# Mutating a minibinder against a Nocardioides DUF3515 protein

The target is a DUF3515 domain-containing protein from Nocardioides.

Target sequence: MGPALVGCGGGDGGDGGGPVEVEAPDLAGADAAACASLLDDLPATLAGQEAREVSPGSAPAAAWGDPALVLTCGVAEPAGLDEFASCQVVDGVDWFVPPEQLDDPGGDVLMTTIGTRPRVSLLVPADLRGPTSSTALVELADPVKDDLEKVDRCG

Starting binder sequence: VRLPRYIEEGLEYLKRNQPRLYEEFLEELGKTYRVKVRHGRIRTEEERDEFIEKQSRNFVDLFAPPR

Here is the predicted structure of the unmutated complex.
Amino acid sequence: MGPALVGCGGGDGGDGGGPVEVEAPDLAGADAAACASLLDDLPATLAGQEAREVSPGSAPAAAWGDPALVLTCGVAEPAGLDEFASCQVVDGVDWFVPPEQLDDPGGDVLMTTIGTRPRVSLLVPADLRGPTSSTALVELADPVKDDLEKVDRCG
Amino acid sequence: VRLPRYIEEGLEYLKRNQPRLYEEFLEELGKTYRVKVRHGRIRTEEERDEFIEKQSRNFVDLFAPPR
Repeated sequence: MGPALVGCGGGDGGDGGGPVEVEAPDLAGADAAACASLLDDLPATLAGQEAREVSPGSAPAAAWGDPALVLTCGVAEPAGLDEFASCQVVDGVDWFVPPEQLDDPGGDVLMTTIGTRPRVSLLVPADLRGPTSSTALVELADPVKDDLEKVDRCG
Repeated sequence: VRLPRYIEEGLEYLKRNQPRLYEEFLEELGKTYRVKVRHGRIRTEEERDEFIEKQSRNFVDLFAPPR
């Protein structure tokens, strides 16, 4: 029984001192292998941001920069995703962004792939919205397509 | 449709600097529009224009330089 997340351990994407929370108790077999393969294929820099450590080191997650871009593999379907949701398509990868985060241009956004198994999210800190966001998603497109199964599309 | 100036500037930036992303945006915009029309979610030219402006704002706010 480890105390890794004793009620206050959430990362905020700032200085990279906090652990990335792993919610993947059902992530086994092919899904676990796919996340491991994705993490092995991630670039050393993302949108010009240098890689940084995550905690625990076994988490299916990676981080870059300060404030951090944070990728997490094996995440749940985001709330609000339905057949009418708009998605952002970047080099053939479909991403959902919660509408309330889009309506707040000064806030962070959590982008989540639509129709991949496992599902991946990228937390984009507010300071990095804009061209850094598109560059990051472009650079992630091939690893996502190569390592994850596409099971659906937007719409 | 006439868009606020900063949205038009952001779209032009993305069309020039990220043309593949821009084309993917246009394709998805059209697909989503057709689904919404088919389901009665967009019924008038005003609703269409509001949809286009909202989607364009979202795209620009995510990917174009801040104004």

All structures and binding effects here are computed rather than measured, and may be mistaken.

## 1. Gln55 and Phe59

When lysine in place of Gln55 and glutamine in place of Phe59 enter the starting binder, predicted binding is greatly weakened. Both positions lie in helix 3, where Gln55 hydrogen-bonds to target Ser86 and Phe59 grazes target Gln88. The variant cannot be placed reliably, so loss of that bond is only a possible cause. Neither mutation is kept.

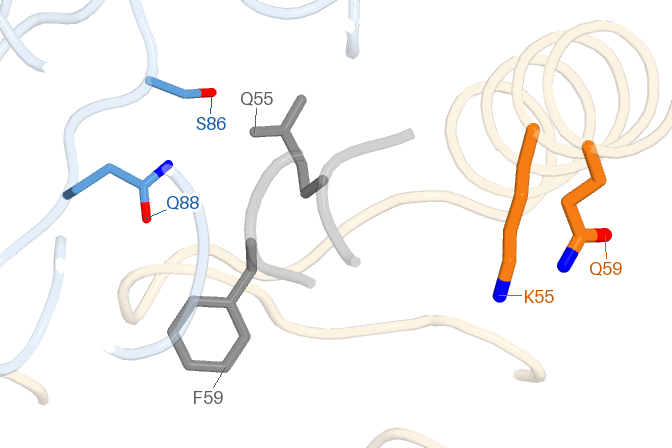
Lys55 and Gln59 are overlaid on the earlier pose near target Ser86 and Gln88, with old side chains gray, new ones orange and target residues blue. The close-ups each come from a single predicted structure, whose polar contacts are dashed; a bond that most other predictions lack is treated as absent in the text.

## 2. Glu28 and Phe51

With tyrosine in place of Glu28 and glutamine in place of Phe51, predicted affinity goes down. In helix 2, Tyr28 keeps the glutamate's packing against target Cys87 and Val89, reaches Cys154, and hydrogen-bonds to the backbone of Ala85 and Cys87. Binder Lys36 also settles against target Phe84. However, position 51 loses its faint contact with target Ser86, and binder Lys54 its salt bridge to target Asp103. These losses may outweigh the gains, and the pair is dropped.

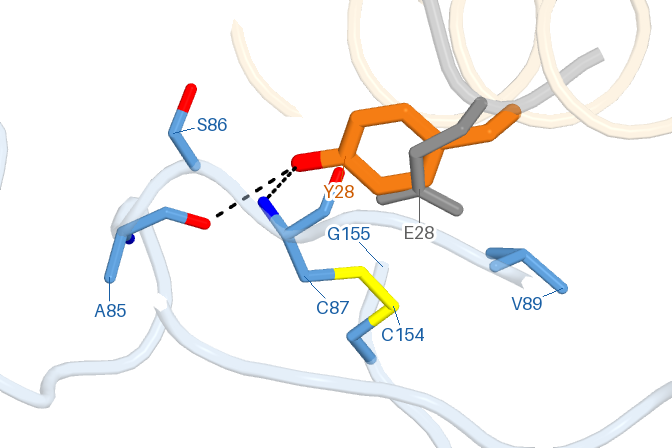
Tyrosine replaces Glu28 near target Ala85, Cys87, Val89 and Cys154.

## 3. Lys36 and Ala64

If the binder acquires arginine in place of Lys36 and glutamate in place of Ala64, the complex is expected to be far less stable. Arg36 turns a glancing contact with target Phe84 into a hydrogen bond to its backbone, while loop position 64 still only brushes target Gly130 and Pro131. These contacts do not explain the decline. The starting design stands.

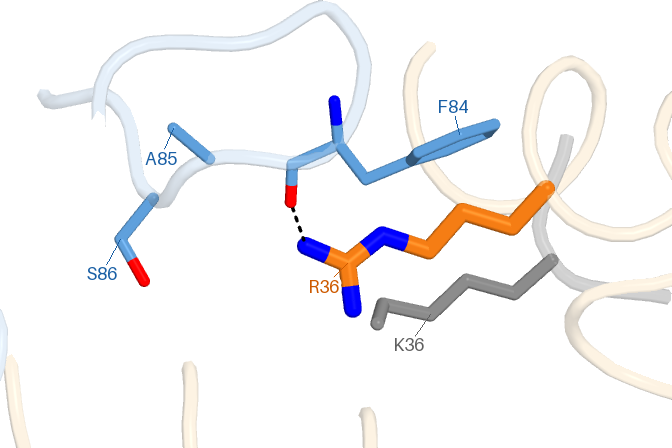
Arginine replaces Lys36 near target Phe84, Ala85 and Ser86.

## 4. Asn58, Phe63 and Pro65

As a result of serine in place of Asn58, tryptophan in place of Phe63 and serine in place of Pro65, much predicted affinity is lost. Originally, Asn58 rests on target Leu102, Pro65 on target Pro131, and Phe63 among target Gln88, Ser133, Ser134 and Leu137. Tryptophan may crowd its site while the serines give up packing, but no dependable arrangement emerges to show this. All three are discarded.

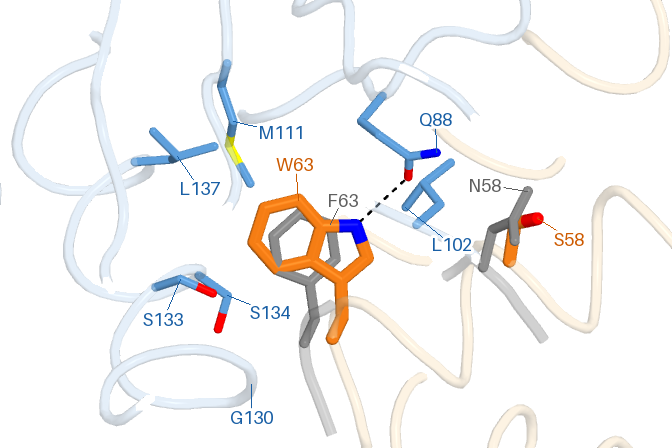
Trp63 and Ser58 appear with target Gln88, Leu102, Ser133 and Leu137.

## 5. Glu28 and Leu62

The variant with tyrosine in place of Glu28 and tryptophan in place of Leu62 is predicted to bind far less tightly than the best design so far. Glu28 lies against target Cys87 and Val89. Leu62, in helix 3, nestles among target Gln88, Leu102 and Val109, its backbone hydrogen-bonding to target Gly130 and Ser133. A bulky indole could disturb both packing and backbone alignment, although the variant's position is uncertain. It is set aside.

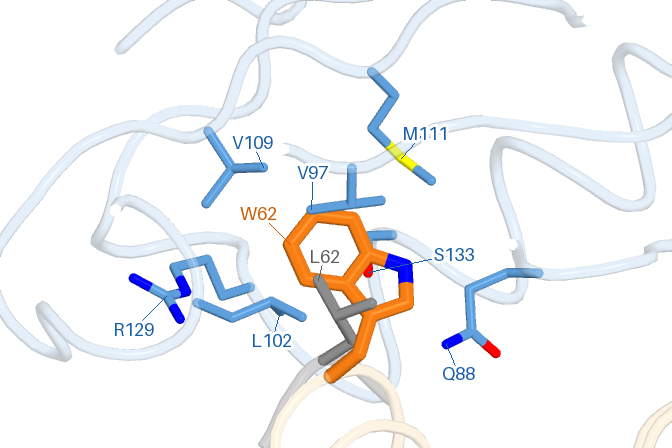
Tryptophan replaces Leu62 near target Gln88, Leu102 and Val109.

## 6. Thr32 and Val35

The predicted effect of proline in place of Thr32 and threonine in place of Val35 is detrimental. Position 32 loses its light contact with target Phe84 and Ser86, while Thr35 still meets Phe84. Binder His39 gains a hydrogen bond to target Glu83, but binder Glu28 leaves target Cys87. Proline lacks the amide hydrogen that sustains a helix and may distort helix 2. Neither mutation stays.

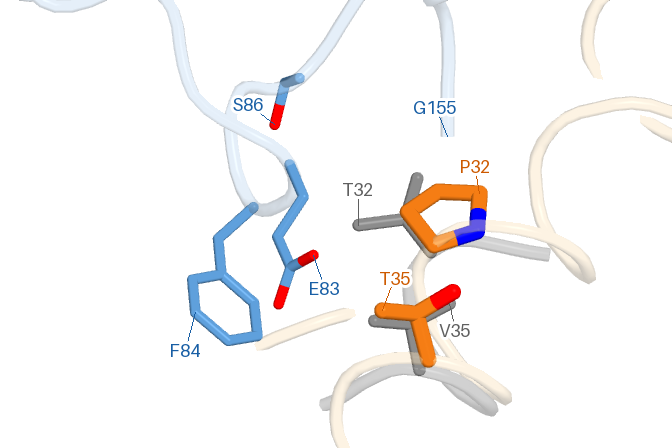
Thr35 and Pro32 appear with target Glu83, Phe84 and Ser86.

## 7. Leu21 and Glu28

When tryptophan in place of Leu21 and phenylalanine in place of Glu28 are introduced, modelled binding is sharply weakened. The original residues seat helix 2 against the target, Leu21 on Val90 and Glu28 on Cys87 and Val89. Two aromatic rings may be too bulky here, but the new contacts cannot be established. The starting design remains.

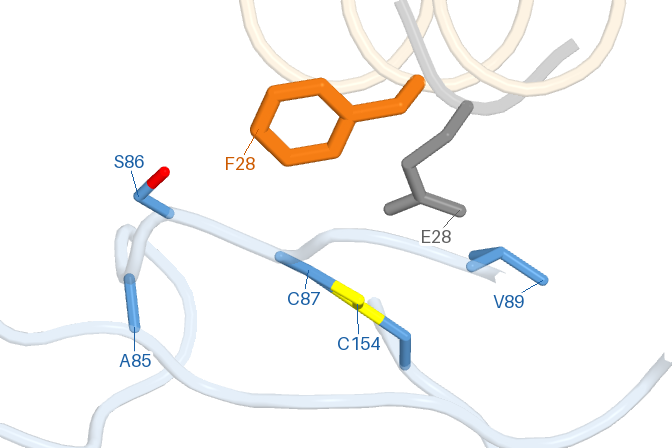
Phenylalanine replaces Glu28 near target Cys87, Val89 and Cys154.

## 8. Arg20 and Phe63

With histidine in place of Arg20 and serine in place of Phe63, computed affinity falls steeply. Mostly neutral histidine is a poor substitute in Arg20's salt bridge with target Asp91, and serine cannot fill Phe63's space beside target Leu137. Either could explain why the variant finds no convincing fit, and both are dropped.

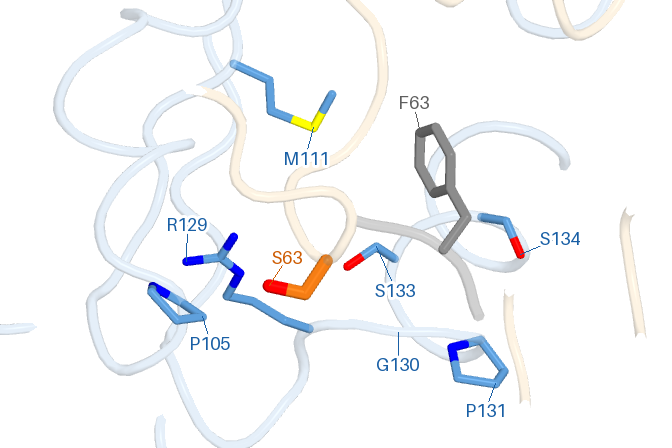
Serine in place of Phe63 is overlaid on the earlier pose near target Pro131, Ser133 and Ser134.

## 9. Val35 and Ala64

Assuming the binder acquires threonine in place of Val35 and glutamate in place of Ala64, the modelled complex becomes much less stable. Position 35 leaves target Phe84 and only skims Gly155, and binder Leu62 loses target Val109. Glu64, like alanine, hardly engages target Gly130 and Pro131. Reduced hydrophobic packing is a plausible cause. Each mutation has now appeared in two unfavorable pairs, never alone, and neither is retained.

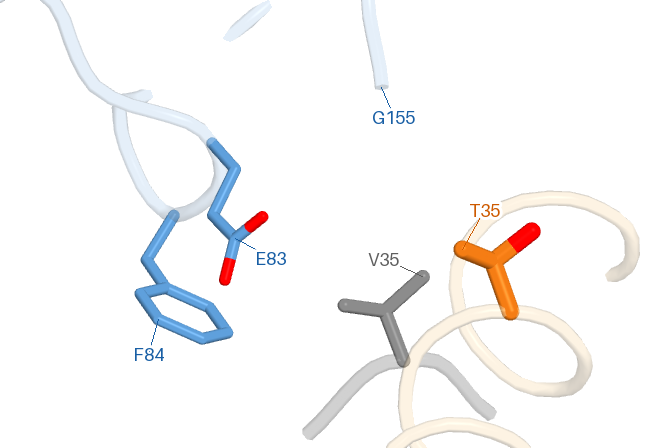
Threonine replaces Val35 near target Glu83, Phe84 and Gly155.

## 10. Tyr13, Arg20 and Asp61

As a result of leucine in place of Tyr13, histidine in place of Arg20 and arginine in place of Asp61, a great deal of predicted affinity is lost. Position 13, in helix 1, releases target Pro131, and position 20 trades its salt bridge with target Asp91 for a hydrogen bond. Unlike the marginal aspartate, Arg61 leans on target Leu102 and pairs with Asp103. Among other shifts, binder Glu28 leaves target Cys87 and bridges to Arg153. The old contacts seem worth more than the new, and the variant is discarded.

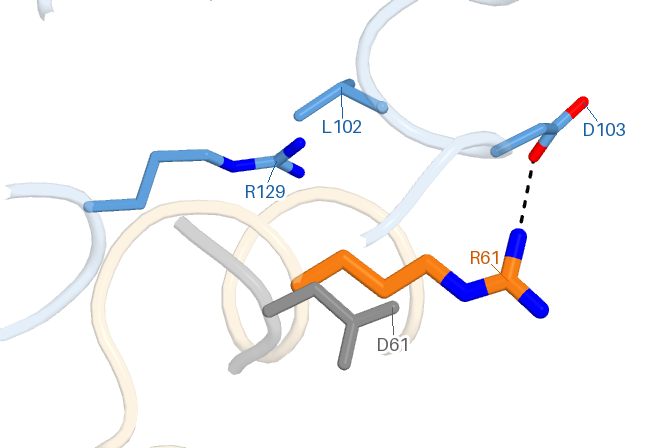
Arginine replaces Asp61 near target Leu102, Asp103 and Arg129.

## 11. Leu21 and Leu62

The variant carrying glutamate in place of Leu21 and phenylalanine in place of Leu62 is computed to bind much less tightly than the best design so far. Its placement is unresolved, but glutamate would bring charge to leucine's nonpolar contact with target Val90, and a rigid ring may fit poorly against target Leu102 and Val109. Both leucines stay.

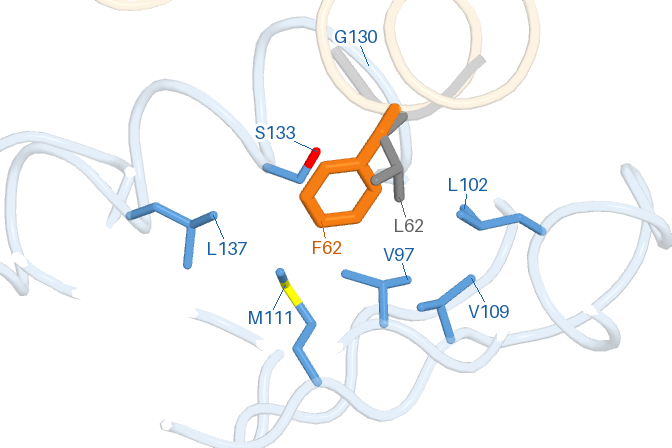
Phenylalanine replaces Leu62 near target Leu102, Val109 and Met111.

## 12. Asn58 and Leu62

The predicted effect of glutamate in place of Asn58 and histidine in place of Leu62 is strongly detrimental. Both original residues cover target Leu102. A carboxylate and a polar ring may suit that hydrophobic surface poorly, though the variant's geometry is too uncertain to tell. The starting design is retained.

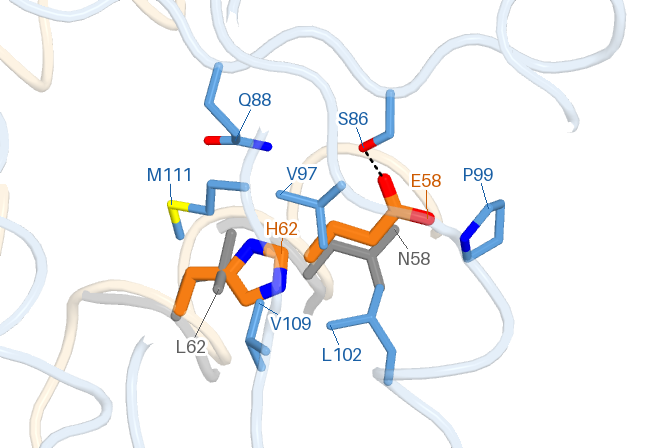
His62 and Glu58 appear with target Gln88, Leu102 and Val109.

## 13. Gln18 and Lys36

When arginine in place of Gln18 and histidine in place of Lys36 are introduced, predicted binding is improved. Loop residue Gln18 scarcely reaches target Ser134 and Thr135, whereas the longer arginine, rich in donors, hydrogen-bonds to both. In helix 2, His36 rests against target Phe84, which lysine only grazed. Either gain may be responsible, and both mutations are carried forward.

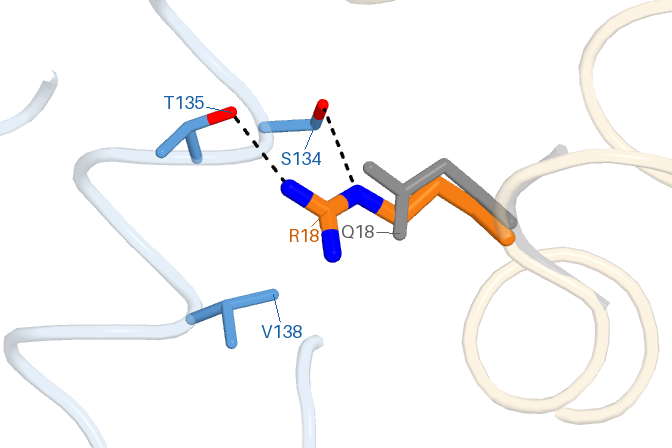
Arginine replaces Gln18 near target Ser134, Thr135 and Val138.

## 14. Glu24 and Leu62

With arginine in place of both Glu24 and Leu62, predicted affinity drops far below that of the best design so far. Despite its like charge with target Asp91, Glu24 lies along target residues 89 to 91 and hydrogen-bonds to the backbone of Asp91 and Gly92. Arginine cannot replace it as an acceptor, and at position 62 would probably bury a charge. No trustworthy complex is available to check either inference. The pair is dropped.

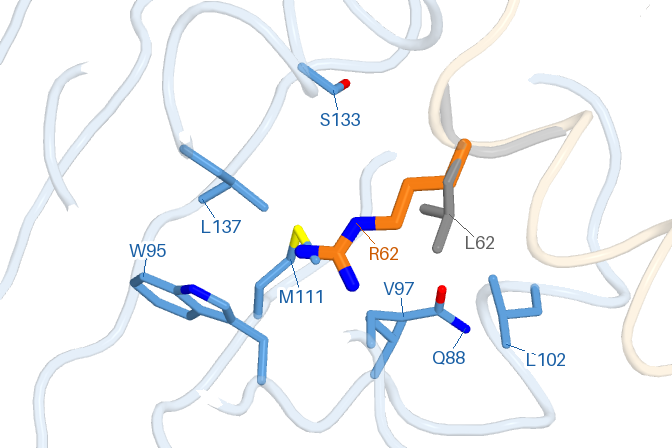
Arginine in place of Leu62 is overlaid on the earlier pose near target Gln88, Leu102 and Met111.

## 15. Leu62 and Ala64

If the binder acquires glutamine in place of Leu62 and isoleucine in place of Ala64, the complex is expected to be far less stable. Glutamine would put a polar amide where leucine meets target Leu102 and Val109, and isoleucine adds bulk where alanine skims target Gly130 and Pro131. With the binding mode undefined, the cause stays tentative. Neither is kept.

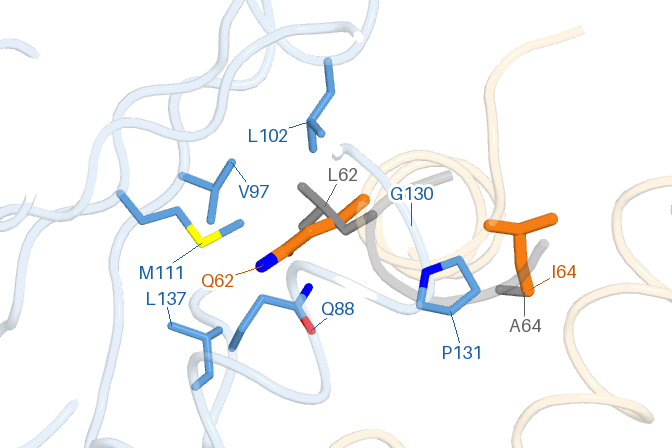
Gln62 and Ile64 appear with target Leu102, Gly130 and Pro131.

## 16. Arg20, Lys31 and Thr32

As a result of lysine in place of Arg20, arginine in place of Lys31 and serine in place of Thr32, predicted affinity is gained. Lys20 preserves the packing and salt bridge with target Asp91. Arg31 reaches target Cys154 where lysine had no lasting contact, and Ser32 gives up only a faint touch on target Phe84. The added packing may help, though it is not tested alone. All three helix 2 mutations are carried forward.

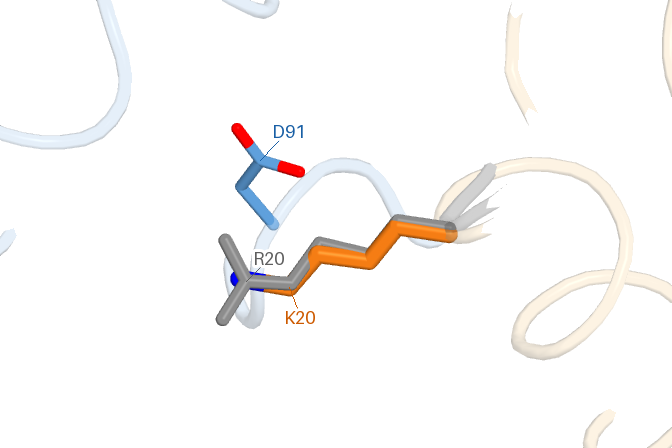
Lysine replaces Arg20 beside target Asp91.

## 17. Val1 and Val35

The variant with leucine in place of both Val1 and Val35 is predicted to bind more tightly than the best design so far. Position 1 has no persistent target contact in either form. Leu35 meets target Glu83 and Phe84 as valine did, perhaps more snugly with its longer side chain. Binder Gln55 regains its hydrogen bond to target Ser86, while binder His39 loses one to target Glu83. Both mutations are kept.

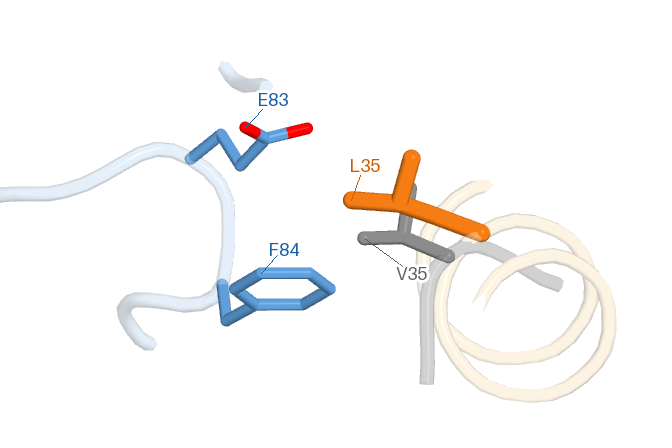
Leucine replaces Val35 near target Glu83 and Phe84.

## What the target asks of a binder

The best design overall combines trials 13, 16 and 17. It has a confidently modelled interface and is predicted to bind far better than the starting design.

Final binder sequence: LRLPRYIEEGLEYLKRNRPKLYEEFLEELGRSYRLHVRHGRIRTEEERDEFIEKQSRNFVDLFAPPR

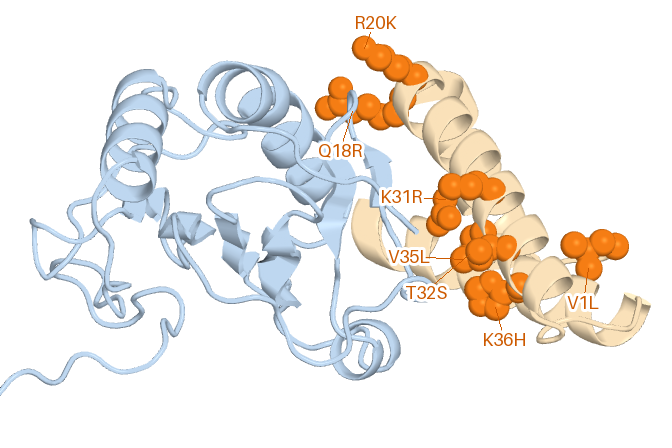
The final complex shows the target in pale blue and the binder in pale orange, with mutated side chains as orange spheres.

The predictions favor keeping binder Leu62 and Phe63 against the patch formed by target Gln88, Leu102, Val109 and Leu137. Nonpolar packing continues with binder Leu21 on target Val90, Tyr13 and Pro65 on target Pro131, and Leu35, joined by His36, on target Phe84.

Among polar residues, they favor a positive charge at binder position 20 for target Asp91, and another at 54 for target Asp103. They also favor a long donor at 18 for target Ser134 and Thr135, an acceptor at 24 for the target backbone, Gln55 for target Ser86, and Glu28 and Arg31 reaching target Cys154.

They disfavor variants with aromatic, polar or charged replacements for binder Leu62, tryptophan or serine at 63, aromatic rings at 28, proline at 32, threonine at 35 or larger residues at 64. Because every mutation is tested alongside others, these individual preferences remain inferences. Overall, the predictions favor adding contacts at the margins while preserving the existing hydrophobic packing and salt bridges.